Designing a minibinder for a Lysobacter enzymogenes DUF732 protein

A tyrosine on a loop, with a cluster of phenylalanines nearby, marks this site on the DUF732 domain-containing protein from Lysobacter enzymogenes. The starting binder has 74 residues and three helices. All structures and binding effects here come from calculation, not experiment.

Target: MNARLRTSIPAFSVVALLASASTLAADSYTLTASHFDFTAQDAVARVSQELVEACERRGDAAGQVTVNQIARDPYVYFAEATIVCHRN

Starting binder: SKPDANLSPEEKREILEAIRRFMREHGIDEDVDIEEFSDISLDLLLEFVQRVERGEYTVEDFVDFLRLVNRFEQ

The tyrosine is the target's Y75. The site also includes F36, V76 and F78 on strands, F38 on a loop, and D42, A45, R46 and Q49 on a helix. Each trial alters the best binder so far, called the reference, and changes always refer to binder residues.

What does F65M do in the third helix? Prediction: The modelled interaction gets weaker. F65 rests against the target's F36, F38 and V76, whereas the methionine variant cannot be placed reliably. A flexible chain probably substitutes poorly for a flat ring among these aromatics.

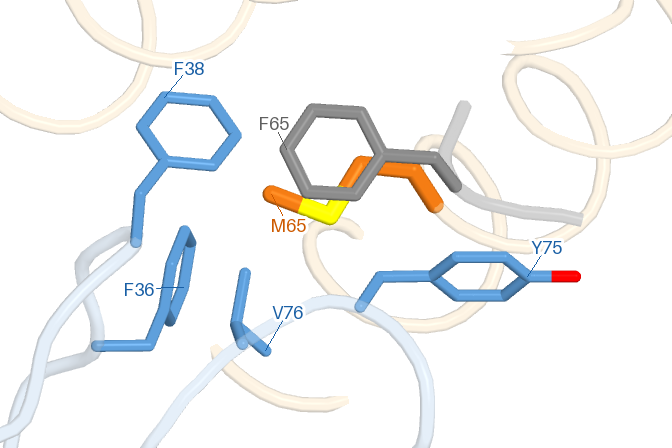
F65M with the target's F36, F38, Y75 and V76, showing the old side chain in gray, the new in orange and target residues in blue. Throughout, dashed lines are the polar contacts of just the one model drawn; the text goes by what most predictions agree on, which may be fewer bonds.

How does S1Q+A18M fare, at the N-terminus and in the first helix? Prediction: Expected affinity stays about level, and the reference stands. The backbone hydrogen bond from S1 to the target's D42 disappears, and neither Q1 nor M18, like A18 before it, keeps a lasting contact. The binder repositions, bringing its K2 against the target's R46, an added contact but one between like charges.

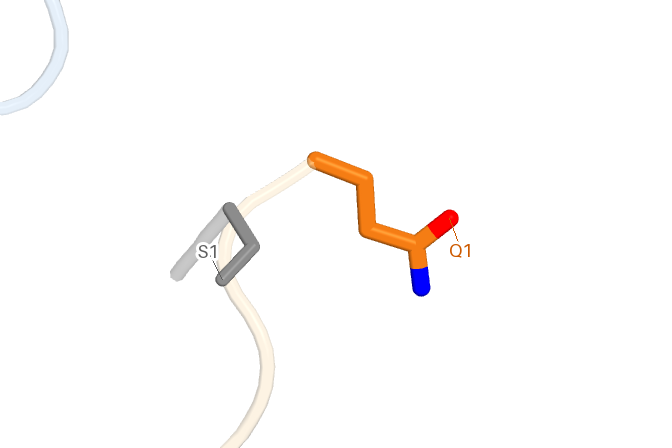
S1Q, with the old binder overlaid on the new pose and no target residue near enough to draw.

What follows from D61E in the third helix? Prediction: The modelled interaction is essentially unchanged, so D61 stays. The aspartate touches the target's Y75 and hydrogen-bonds to it. Glutamate keeps the charge on a longer chain, but this variant's placement is uncertain, so the bond's fate is unknown.

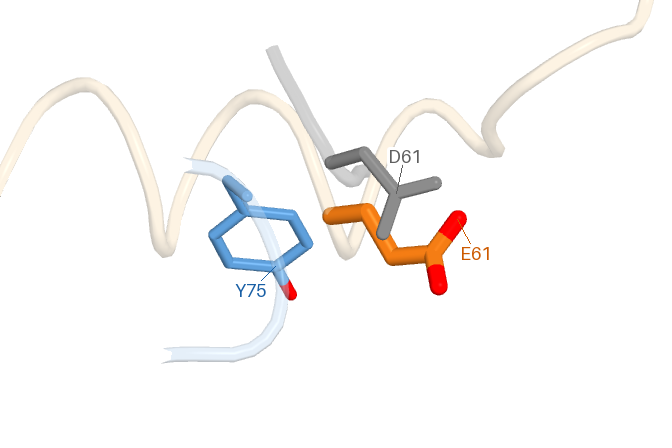
D61E with the target's Y75.

What is the effect of L68W, further along that helix? Prediction: It is predicted to destabilize the complex. L68 lies against the target's F36, V76 and F78, while tryptophan yields no dependable arrangement. Its rigid double ring may be too bulky for the space.

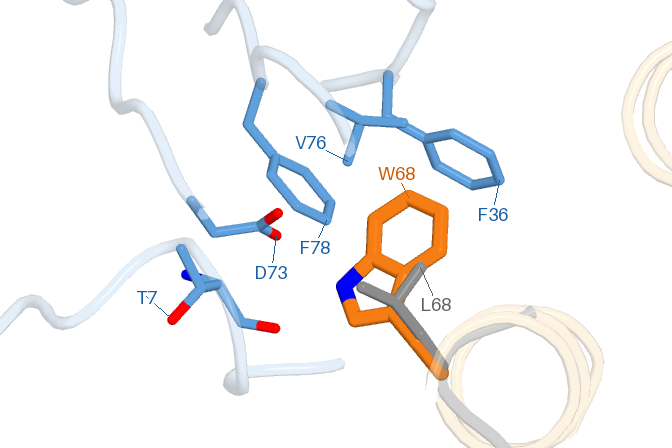
L68W overlaid on the earlier design's pose, with the target's T7, F36, D73, V76 and F78.

What happens with K2A+F65D? Prediction: The pair is expected to reduce affinity. K2, in the N-terminal loop, only grazes the target's R46, while F65 sits among hydrophobic side chains. The variant has no trustworthy placement. Burying a charge at 65 is a plausible cause, although the changes are not separated.

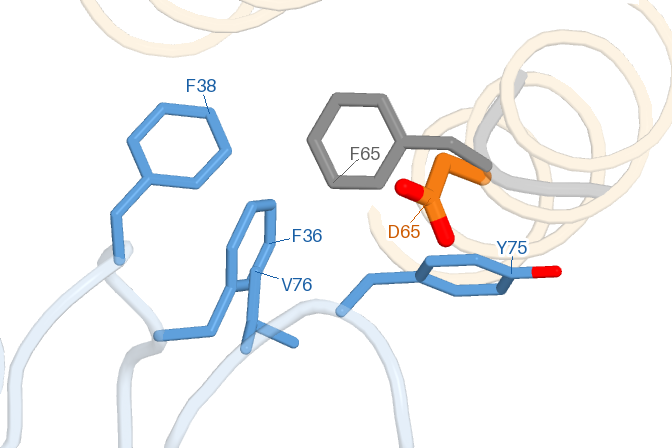
F65D overlaid on the earlier design's pose, with the target's F36, F38, Y75 and V76.

How does the complex respond to L68M? Prediction: The modelled interface improves, and this becomes the reference. Methionine keeps leucine's contacts with the target's F36 and F78, though not with V76 in this model. Its unbranched, flexible chain may adapt better to the aromatic rings.

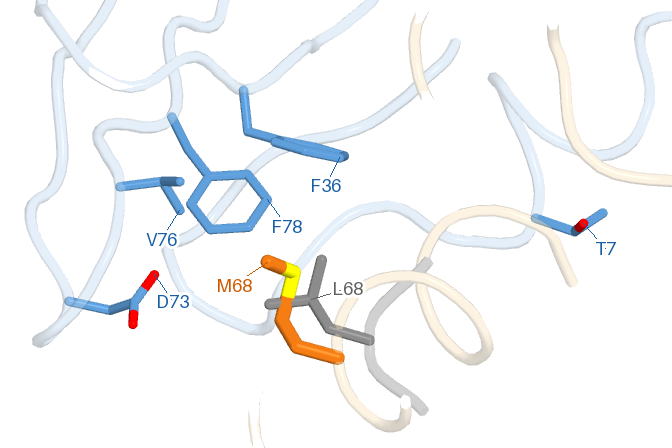
L68M with the target's T7, F36, D73, V76 and F78.

What does R51K bring to the second helix? Prediction: It is predicted to boost binding and is carried forward. Both residues are positive and both lean on the target's F38, so the contacts do not explain the gain.

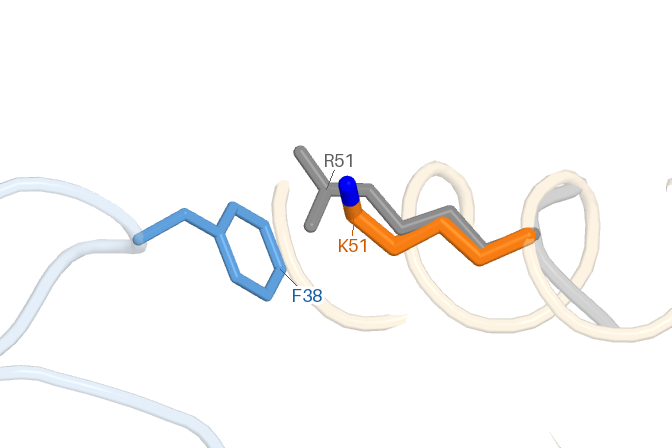
R51K with the target's F38.

What comes of P3L+I40A, in the N-terminal loop and second helix? Prediction: The modelled interaction gets stronger, and both changes join the reference. P3 has no stable contact by this stage, whereas L3 meets the target's A45 and R46 and hydrogen-bonds through its backbone to Q49. A40 keeps isoleucine's contact with R46 but gives up H35. Leucine may anchor the loop to the target's helix, though this trial cannot divide the credit.

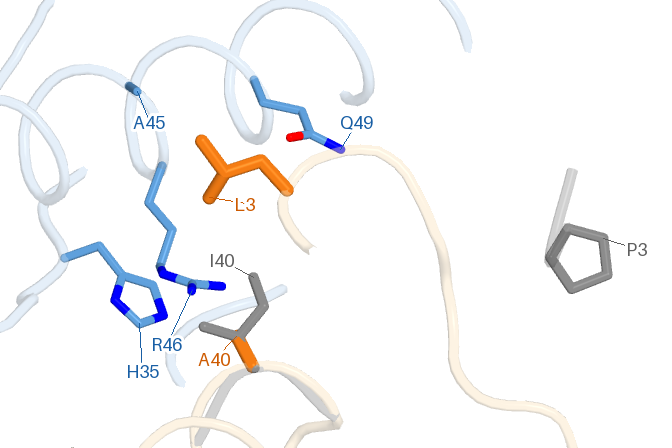
P3L+I40A with the target's H35, A45, R46 and Q49, the old binder overlaid on the new pose.

How does D4M+F65V turn out? Prediction: The modelled interface deteriorates sharply. The binder's D4 only brushes the target's Q49, but F65 now reaches F36, F38, Y75 and V76. The variant cannot be positioned with confidence. Valine is probably too short to replace the ring, though D4M may contribute.

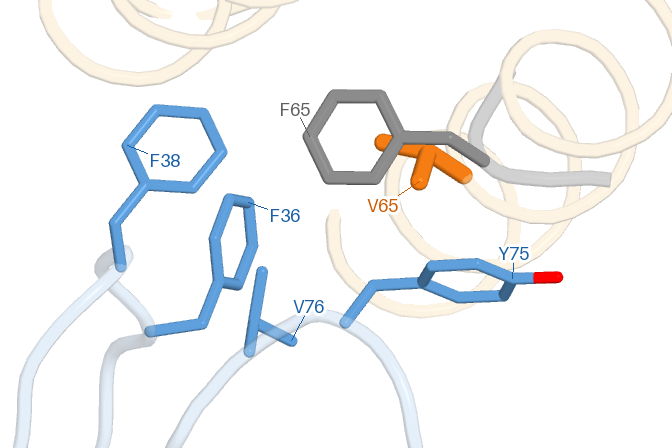
F65V with the target's F36, F38, Y75 and V76.

What does K2R do in the N-terminal loop? Prediction: It is expected to enhance affinity and enters the reference. K2 makes no persistent contact here, while R2 forms a backbone hydrogen bond with the target's R46. The binder's S1 also regains its backbone bond to D42, and its L44 reaches D37. Arginine may act indirectly, by settling the loop.

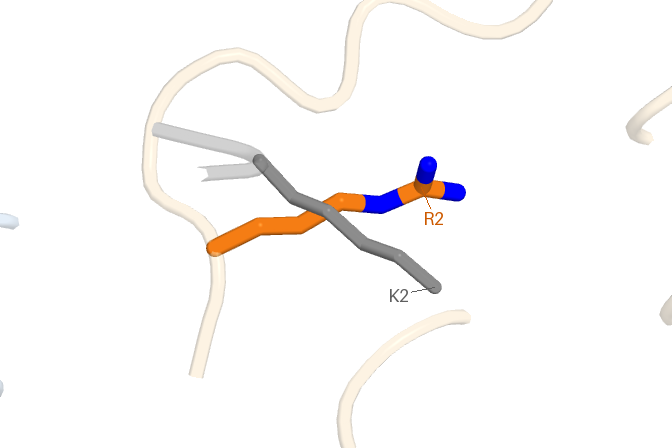
K2R, with the old binder overlaid on the new pose and no target residue within drawing range.

What is the result of L3A? Prediction: The modelled interaction weakens. Alanine still touches the target's A45 but loses the R46 contact and the backbone bond to Q49, and the bond from the binder's S1 to D42 goes too. Leucine's larger side chain seems to hold the neighboring backbone in place.

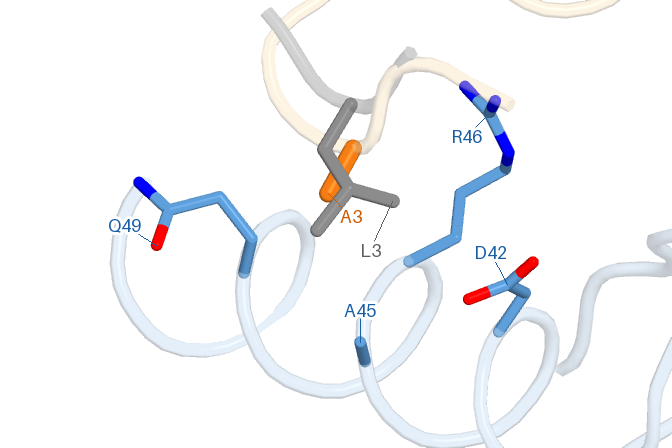
L3A with the target's D42, A45, R46 and Q49.

What about F72A, near the end of the third helix? Prediction: It is predicted to destabilize the complex severely. F72 nestles against the target's R4, H35, F36 and F78, and with alanine no reliable binding geometry emerges. A methyl group presumably leaves most of that surface uncovered.

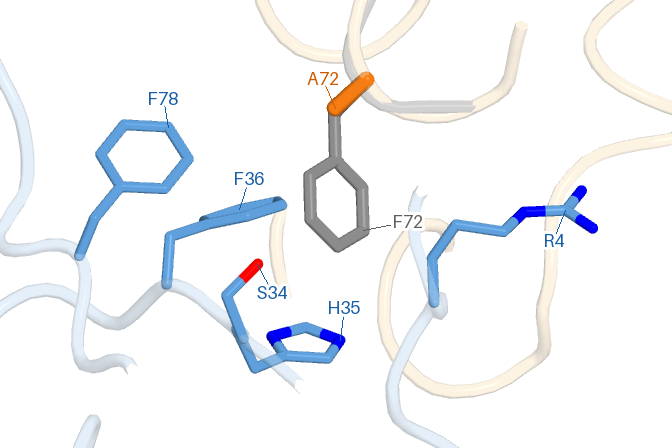
F72A overlaid on the earlier design's pose, with the target's R4, S34, H35, F36 and F78.

What does L3E+D4Y do to the loop? Prediction: Together they are predicted to diminish binding. E3 just skims the target's Q49, as D4 did, while Y4 takes over leucine's contacts with A45 and R46 and the backbone bond to Q49. However, the binder's S1 loses its hydrogen bonds to D37 and D42, and R2 its bond to R46. Filling the same spot from the next position apparently pulls the loop out of register.

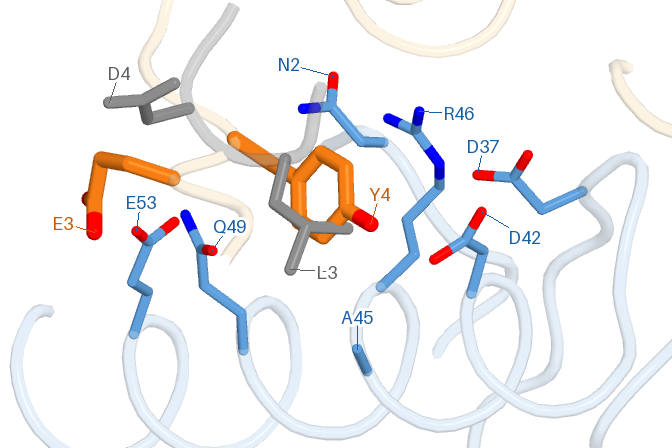
L3E+D4Y with the target's N2, D37, D42, A45, R46, Q49 and E53.

How does E47M+M68I play out across the second and third helices? Prediction: The modelled interaction gets much weaker. M47 touches the target's F38 just as glutamate does. M68 contacts F36, V76 and F78 in the reference, but I68 keeps only F78 and adds Y75. The binder moves, and S1 and R2 lose their hydrogen bonds to the target. Branching near the backbone may suit position 68 poorly, but neither change is tested alone.

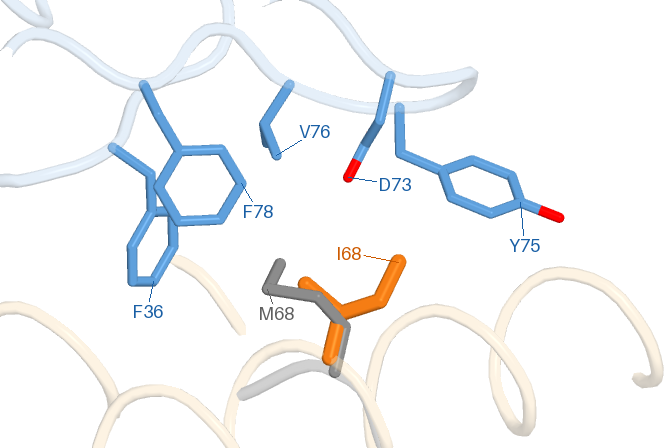
M68I with the target's F36, D73, Y75, V76 and F78.

What happens when R2D reverses a charge? Prediction: It is expected to reduce affinity, although aspartate might seem a natural partner for the target's R46. The backbone bond to R46 survives, while the binder's L44 loses touch with D37. These contacts only partly account for the result.

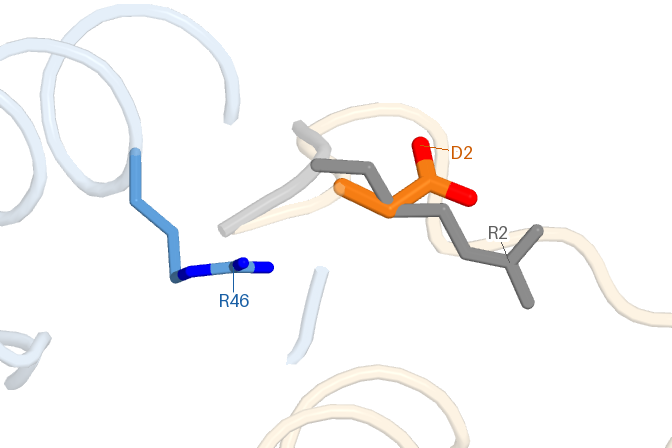
R2D with the target's R46.

What does D4N do by removing a charge? Prediction: Modelled binding hardly moves, so D4 remains. A glancing contact with the target's Q49 gives way to an equally faint one with E53, and the binder's L44 leaves D37. Neither side chain appears to contribute much.

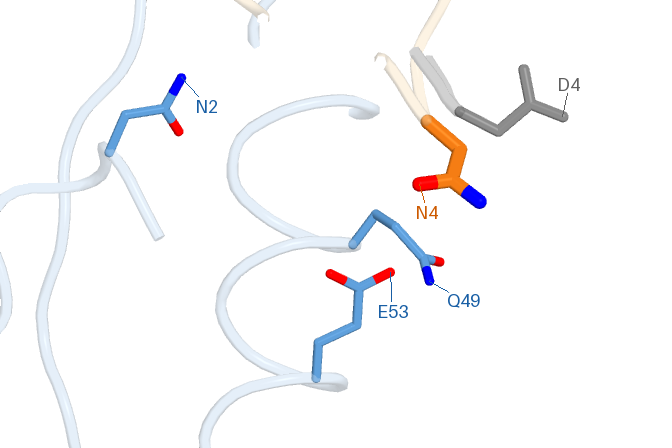
D4N with the target's N2, Q49 and E53.

The best design overall carries K2R+P3L+I40A+R51K+L68M. It is predicted to bind far better than the starting binder, with a confidently modelled interface.

Final binder: SRLDANLSPEEKREILEAIRRFMREHGIDEDVDIEEFSDASLDLLLEFVQKVERGEYTVEDFVDFLRMVNRFEQ

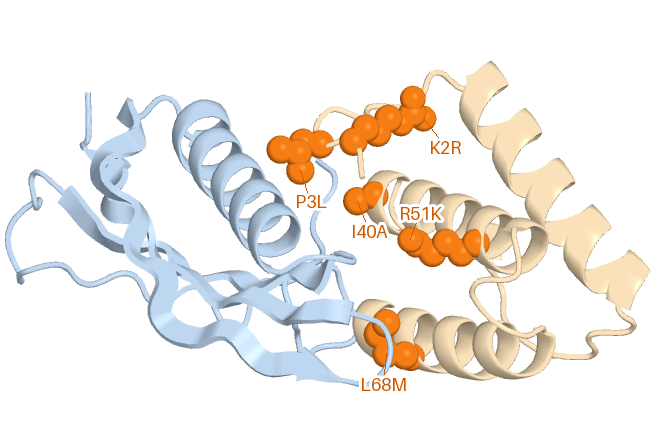
The whole final complex, with the target pale blue, the binder pale orange and side chains that differ from the start as orange spheres.

The predictions favor a hydrophobic face over the target's F36, F38, V76 and F78, with phenylalanine at binder positions 65 and 72 and flexible methionine at 68. The binder's L44, F48 and V69 complete that face, and its Y57, D61 and D64 surround the target's Y75, with both aspartates hydrogen-bonding to it. Of these six, only D61 is varied. Lysine is preferred to arginine at 51, beside the target's F38.

Along the target's helix, the models favor arginine at binder position 2 and leucine at 3, with the loop's backbone bonded to D42, R46 and Q49. Alanine is accommodated at 40, and either aspartate or asparagine at 4. The predictions argue against giving up the ring at 65 or 72, placing tryptophan at 68, shrinking residue 3 or putting aspartate at 2. Isoleucine at 68 and glutamate at 3 are also suspect, though each is seen only alongside another change.